# Engineering a Minibinder Against a DUF1330 Domain-Containing Protein

Target, a DUF1330 domain-containing protein from unclassified Georgenia: MTTYVIARIREIMDPDRFDEYRTGMPAALAQYGGRYLVRGALEDVAEGGEPERIAVIEFPSREAADTFWNSEEYTALRNLREGATIVQIGIVDGVMPQP

Starting minibinder, 83 residues: MSEEMEKKRKYAKRILREVMDEAAEKGVDFKEEFREVVALRAALSKGGFSEKKFEKLVERVEKVREKILEKIKKAEEGEENGQ

Folding the sequences together gives this model.
């Protein structure tokens, strides 16, 4: 089952550390079959809320996402991001089409 | 930090980014080296090191980069010589 990691980056307090995180993420994701589907500012807010940065990452399975999340690669990157940003990150499984 | 050290610091960070991006683009597995690349880039970004510590960082940069370049070369040779 396809799994998505959805991140909302609410504040960047240390742009240099966040940039190092962003720079390393694509290569780390590739090691686990992950890839960005969405990466950028949510500038066209159709309803509610303030513009913010959004990332959507696709993994082929929940197991792949969990493995990446607990990997040495992501741990190193998480250490760069912690304290540098205020972010909400969630993991959610894709839906199956229903007739 | 001297101007010379600052130029070398930026260069070291750039070549690490370039080799990492190349490996990922070509589908080359470099999990063994990834943590070292991130640690080196983080250390280089932080600054505040002595000349002696900086020289050791540069040595580590060159070493890990060579390992990744070799993995890229092996992957390319395998694909191009796969006949």
């Amino acid at each position: 089952m396809t799994t998505y990691v959805i991140a909302r980056i609410r504040e960047i307090m240390d742009p240099d550390r966040f940039d190092e995180y962003r720079t390393g993420m694509p290569a780390a994701l590739a090691q686990y079959g992950g890839r960005y589907l969405v990466r950028g500012a949510l500038e066209d807010v159709a309803e509610g809320g303030e513009p913010e940065r959004i990332a959507v990452i696709e993994f082929p399975s929940r197991e792949a996402a969990d493995t990446f999340w607990n990997s040495e690669e992501y741990t190193a990157l998480r250490n760069l991001r912690e304290g540098a940003t205020i972010v909400q990150i969630g993991i959610v499984d894709g839906v199956m089409p229903q007739p | 930090m001297s101007e010379e050290m600052e130029k070398k610091r930026k260069y070291a960070k750039r070549i690490l980014r370039e080799v990492m991006d190349e490996a990922a683009e070509k589908g080359v597995d470099f999990k063994e080296e990834f943590r070292e690349v991130v640690a080196l880039r983080a250390a280089l970004s932080k600054g505040g090191f002595s000349e002696k510590k900086f020289e050791k960082l540069v040595e580590r940069v060159e070493k890990v980069r060579e390992k990744i370049l070799e993995k890229i070369k092996k992957a390319e040779e395998g694909e191009e010589n796969g006949q």

The site lay across target helices. Gly24, Ala27, Ala28, Ala76 and Leu77 offered a nonpolar surface, bordered by polar Thr23 and Gln31 and acidic Glu20 and Glu73. The binder met it with two helices and their connecting loop.

All structures and binding effects here were inferred by computation rather than observed. Every mutation was made in the binder, and each mutant was built on and compared with the current lead, initially the starting design.

## 1. Arg41 to Met

Arg41, in helix 2, lay against target Glu20 and formed a salt bridge with it. With Arg41 to Met, predicted affinity fell. The mutant could not be placed reliably on the target. Methionine is long but neutral, so the lost charge pairing was a likely cause.

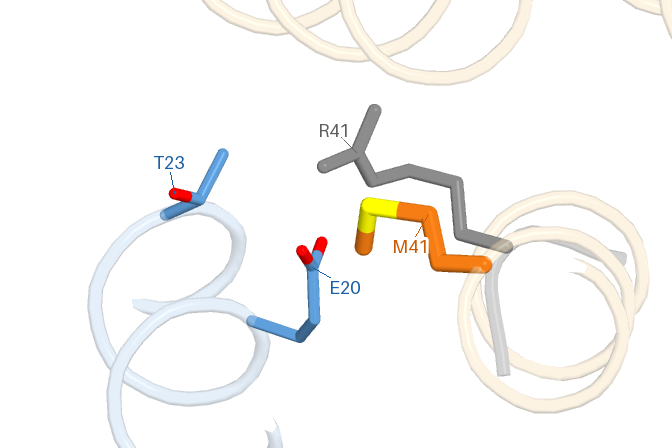
Arg41 to Met beside target Glu20 and Thr23, with the old side chain gray, the new one orange and target residues blue. In every panel, a dashed line is a polar contact in that particular model; some don't hold up in repeat predictions, and the text doesn't count them.

## 2. Arg17 to Asn

Binder Arg17, in helix 1, rested on target Thr23. Once asparagine replaced it, the binder was expected to hold the target more loosely. No dependable binding geometry emerged. Asparagine may have been too short to cover the threonine's methyl group.

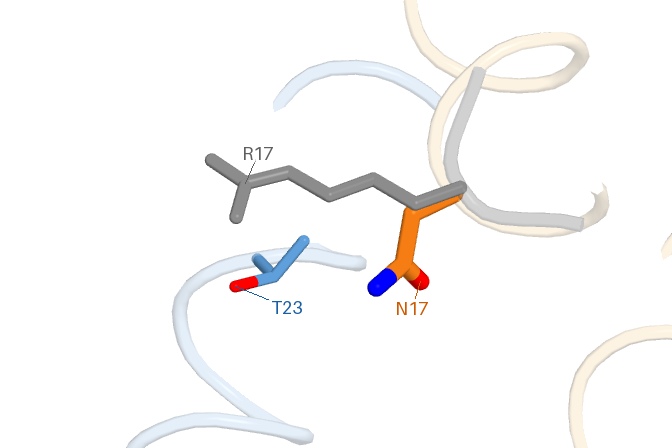
Binder Arg17 to Asn beside target Thr23.

## 3. Phe30 to Thr, Phe34 to Tyr and Arg41 to Tyr

Loop residue Phe30 touched target Ala27 and Gln31, its backbone hydrogen-bonding to the latter. Phe34, in helix 2, covered target Ala27, Ala28, Glu73 and Leu77, while Arg41 paired with target Glu20. Relative to the current lead, the mutant was predicted to bind worse. Its placement was uncertain. Removing a ring, burying a hydroxyl or losing a charge could each have contributed.

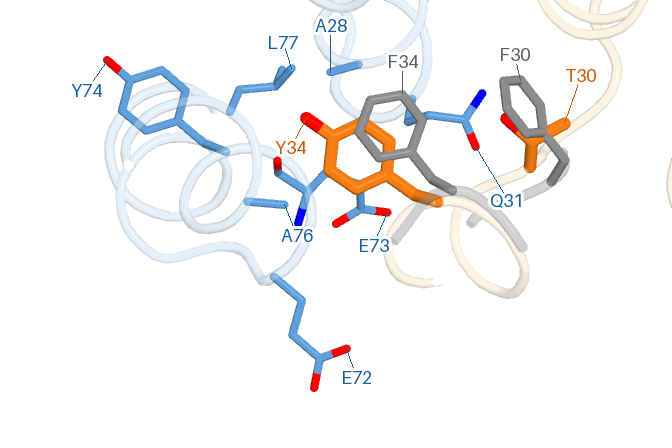
Phe34 to Tyr and Phe30 to Thr, overlaid on the earlier design's pose, near target Ala28, Gln31, Glu73 and Leu77.

## 4. Arg17 to Tyr, Phe30 to Tyr and Arg41 to Leu

Binder Arg17 contacted target Thr23, Phe30 met target Ala27 and Gln31, and Arg41 bridged to target Glu20. Computed affinity after these mutations stood below that of the current lead. New contacts could not be assigned. Losing the salt bridge was again a plausible cost, though it was not isolated here.

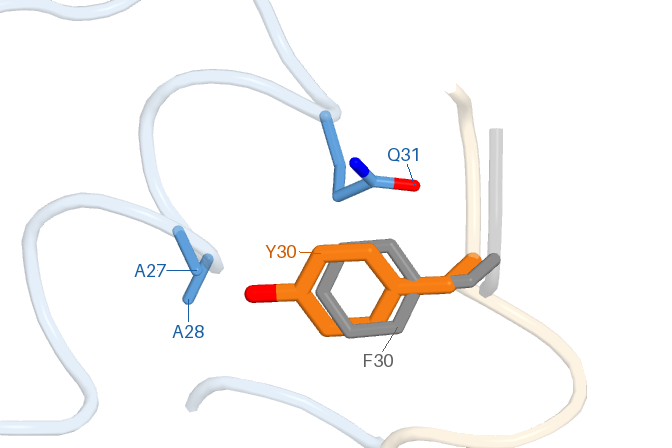
Phe30 to Tyr, overlaid on the earlier design's pose, near target Ala27, Ala28 and Gln31.

## 5. Ser45 to Leu

Ser45, in helix 2, hydrogen-bonded to target Glu20. The computed effect of Ser45 to Leu on binding was about neutral, and the mutation was not kept. Leucine lay against the target's Asp16, Arg17 and Glu20, and this packing may have offset the missing hydrogen bond.

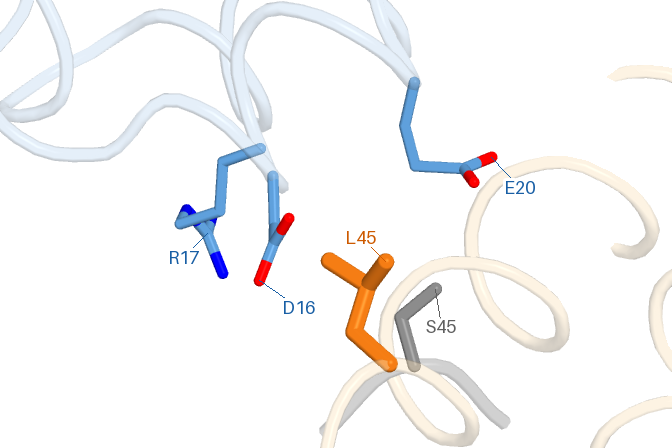
Ser45 to Leu beside the target's Asp16, Arg17 and Glu20.

## 6. Asp21 to Glu, Phe30 to Tyr and Arg35 to Ala

Asp21, in helix 1, grazed target Thr23, and Arg35, in helix 2, grazed target Glu72 and Ala76. Phe30 sat against target Ala27 and Gln31. With these mutations, modelled affinity dropped. No clear docking arrangement was found. Both mutants containing Tyr30 had fared worse, but neither tested it alone.

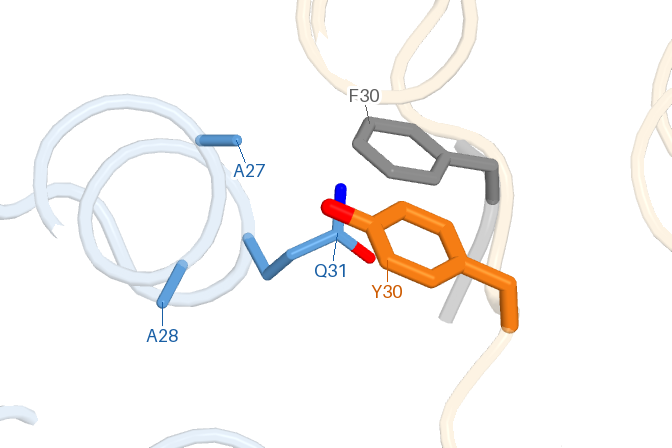
Phe30 to Tyr beside target Ala27, Ala28 and Gln31.

## 7. Phe34 to Met

The Phe34 ring spanned target Ala27, Ala28, Glu73 and Leu77. Once methionine took its place, the binder was predicted to bind more loosely. The bound structure remained uncertain, but a flexible chain may have covered this surface less well than a rigid ring.

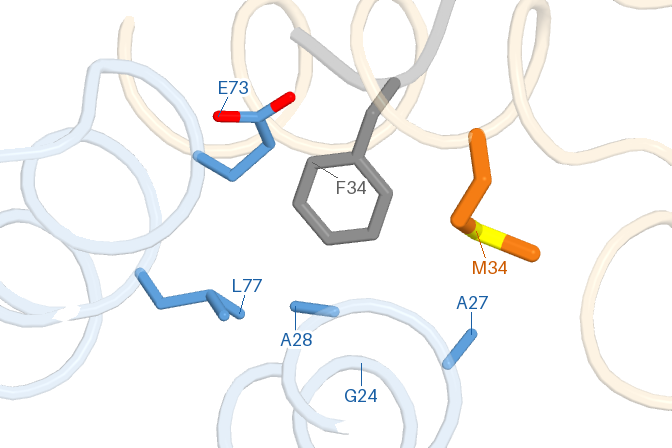
Phe34 to Met among target Gly24, Ala27, Ala28, Glu73 and Leu77.

## 8. Asp29 to His

Asp29, in the loop, only brushed target Gln31. Compared with the current lead, Asp29 to His was expected to bind worse. The mutant had no reliable placement, and so faint an original contact did not explain the loss. Aspartate often stabilizes turns, so loop shape may have mattered.

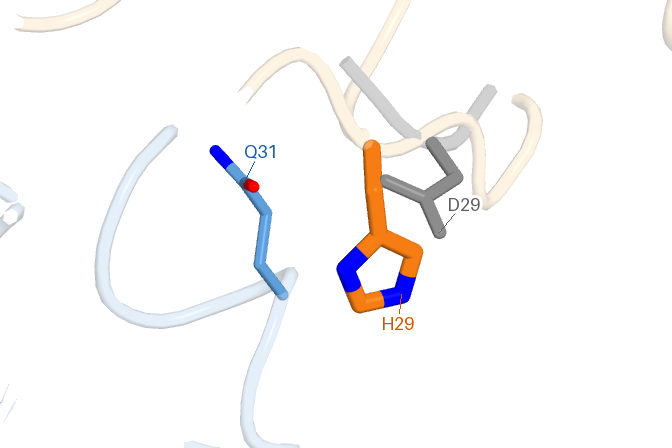
Asp29 to His beside target Gln31.

## 9. Arg41 to Lys, Ala42 to Leu and Ser45 to Thr

Along helix 2, Arg41 and Ser45 engaged target Glu20, while Ala42 just reached target Leu80. Predicted affinity after these mutations lay below that of the current lead. The new interface was unresolved. Keeping a positive charge at position 41 did not suffice here, although either neighbouring mutation could have been responsible.

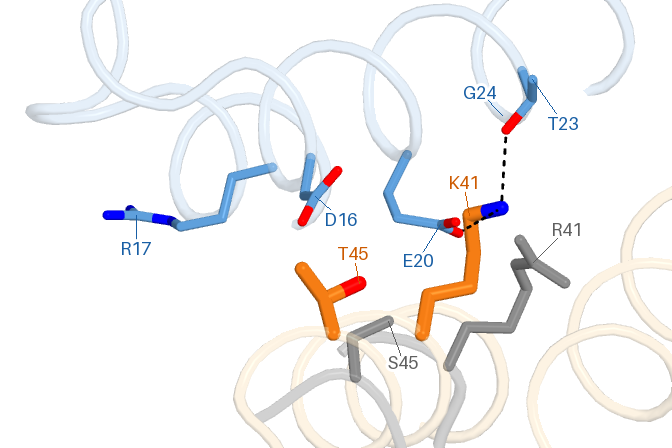
Arg41 to Lys and Ser45 to Thr near the target's Asp16, Arg17, Glu20 and Thr23.

## 10. Lys13 to Tyr, Phe30 to Gly and Val38 to Ile

Lys13, in helix 1, formed a salt bridge with target Glu20. Phe30 met target Ala27 and Gln31, and Val38, in helix 2, met target Ala76 and Leu77. The computed outcome was negative for binding. No trustworthy complex emerged. Glycine may have loosened the loop, but the lost charge and added bulk were also candidates.

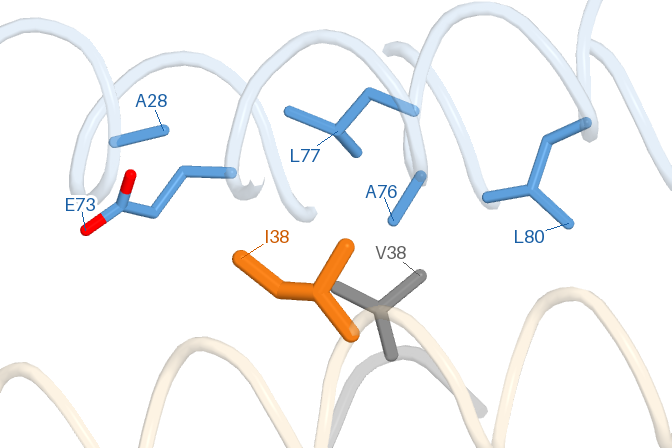
Val38 to Ile near target Ala76, Leu77 and Leu80.

## 11. Arg41 to Trp

Arg41 offered target Glu20 both packing and an opposite charge. With Arg41 to Trp, predicted affinity declined. Tryptophan's contacts could not be established. As with methionine, nonpolar surface apparently could not replace the salt bridge.

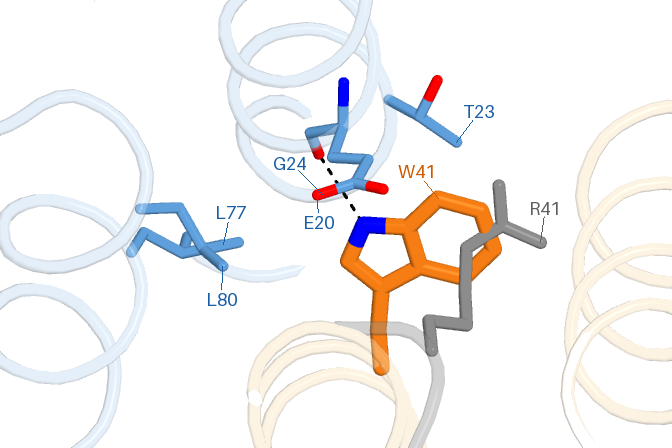
Arg41 to Trp near target Glu20, Thr23, Leu77 and Leu80.

## 12. Arg17 to Lys

Binder Arg17 leaned on target Thr23. Once lysine was substituted, the binder was predicted to bind more tightly, and this mutant became the current lead. Lysine rested on the same threonine, so the contacts did not explain the gain. It may have preserved the reach and charge that asparagine lacked, with a smaller tip than arginine.

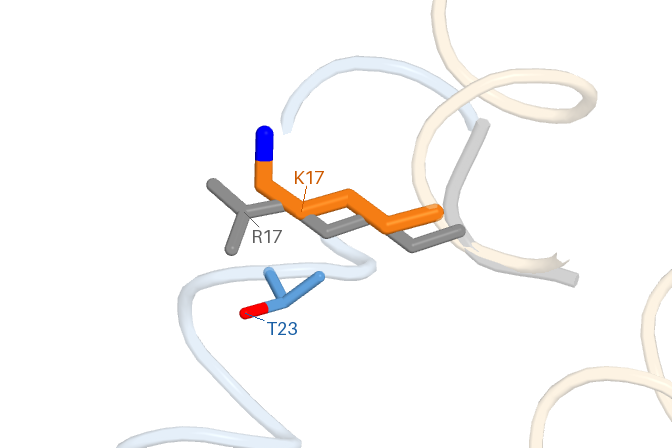
Binder Arg17 to Lys beside target Thr23.

## 13. Phe34 to Leu

In the current lead, Phe34 covered target Gly24, Ala27, Ala28, Glu73 and Leu77. Relative to that design, Phe34 to Leu was predicted to bind worse. Leucine reached only target Ala28 and Glu73. Elsewhere, binder Val28 and Lys31 gained hydrogen bonds to target Gln31, and Arg35 settled against target Glu72, while Met20 and Lys31 lost packing against target Thr23 and Glu73, respectively. The gains apparently could not replace the ring's broad coverage.

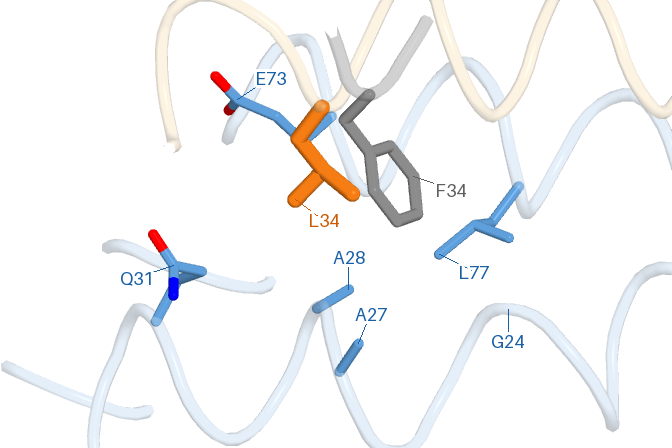
Phe34 to Leu among target Gly24, Ala27, Ala28, Glu73 and Leu77.

## 14. Ser45 to Lys

Ser45 still hydrogen-bonded to target Glu20. Modelled affinity after Ser45 to Lys stood below that of the current lead. Yet lysine lay against target Asp16, hydrogen-bonded to its backbone and formed salt bridges with target Asp19 and Glu20, while binder Arg35 paired with target Glu72. These contacts did not explain the loss, though exposed salt bridges often barely repay the cost of displacing water.

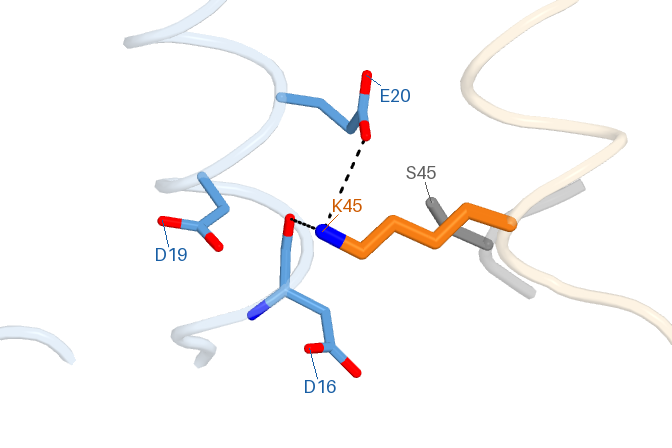
Ser45 to Lys beside target Asp16, Asp19 and Glu20.

## 15. Lys31 to His, Arg35 to Ile and Ser45 to Lys

Lys31, in helix 2, touched target Gln31, Tyr32 and Glu73, its backbone hydrogen-bonding to that glutamine. Arg35 skimmed target Ala76, and Ser45 bonded to target Glu20. The computed outcome was positive for binding, and all three mutations entered the current lead.

His31 kept the lysine's contacts and added a hydrogen bond to target Glu73. Ile35 fitted against target Glu72 and Glu73, and Lys45 touched target Asp16 and bonded to its backbone. Because Lys45 alone had been unfavorable, the gain probably arose from His31, Ile35 or the combination.

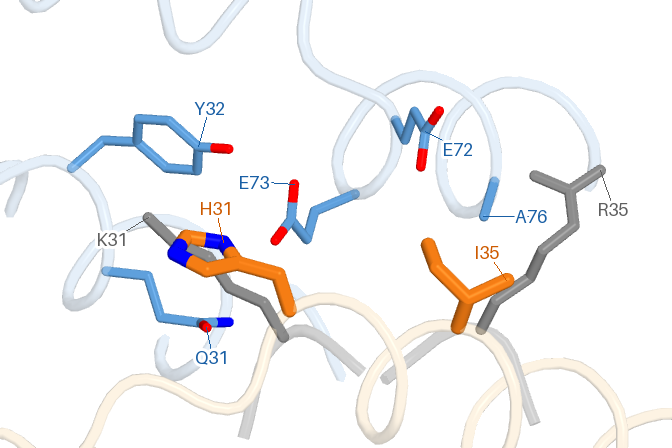
Lys31 to His and Arg35 to Ile near target Gln31, Tyr32, Glu72 and Glu73.

## 16. Lys17 to Arg, Met20 to Leu and Arg41 to Tyr

Lys17 touched target Thr23, and Met20, also in helix 1, stretched across target Thr23, Gly24 and Ala27. Arg41 paired with target Glu20. With these mutations, predicted affinity fell sharply. No reliable bound arrangement remained. Reversing a favorable mutation and removing the salt bridge probably both cost binding, while the effect of branched leucine could not be separated.

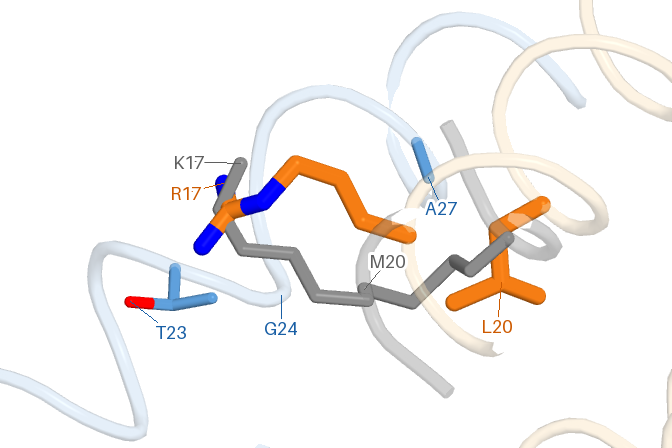
Met20 to Leu and Lys17 to Arg beside target Thr23, Gly24 and Ala27.

## 17. Lys13 to Met

Lys13, originally bridged to target Glu20, made only glancing contact with it in the current lead. Once methionine replaced it, the binder was predicted to bind far more tightly, and the mutation was kept. Met13 also scarcely met that glutamate, but binder Val38 gained packing against target Leu77, and Lys45 gained a salt bridge with target Glu20. The benefit thus seemed indirect, perhaps reflecting less crowding of positive charges around the glutamate.

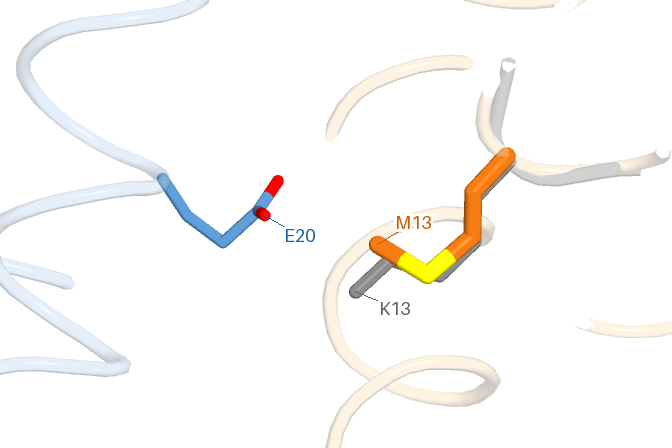
Lys13 to Met beside target Glu20.

## The resulting design and its interface

The best design overall carried Lys13 to Met, Arg17 to Lys, Lys31 to His, Arg35 to Ile and Ser45 to Lys. It was predicted to bind far better than the start, with a confidently modelled interface.

Final sequence: MSEEMEKKRKYAMRILKEVMDEAAEKGVDFHEEFIEVVALRAALKKGGFSEKKFEKLVERVEKVREKILEKIKKAEEGEENGQ

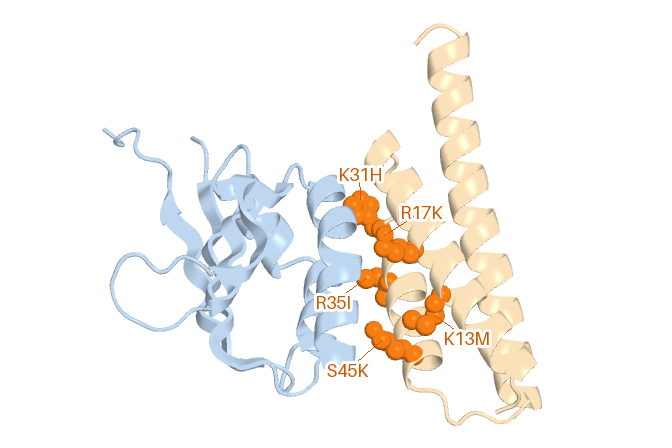
The whole final complex, with the target pale blue, the binder pale orange and side chains that differ from the start as orange spheres.

The predictions favored a nonpolar center, with binder Phe34 spanning the target from Gly24 and Ala28 to Leu77. Binder Met20 and Ala24 covered target Ala27, and Val38 met target Leu77 and Leu80. Around this center, they favored arginine at binder position 41 for target Glu20, lysine at 17 for target Thr23, and neutral methionine at 13. Binder Phe30 held target Gln31, while His31, Ile35 and Lys45 were favored as a group, supplying hydrogen bonds, packing and charge at the acidic borders.

The predictions disfavored replacing binder Phe34 with an aliphatic chain, neutralizing Arg41, shortening position 17 to asparagine or putting histidine at loop position 29. They also argued against adding positive charge merely because the target was acidic, since extra salt bridges did not by themselves ensure better predicted binding.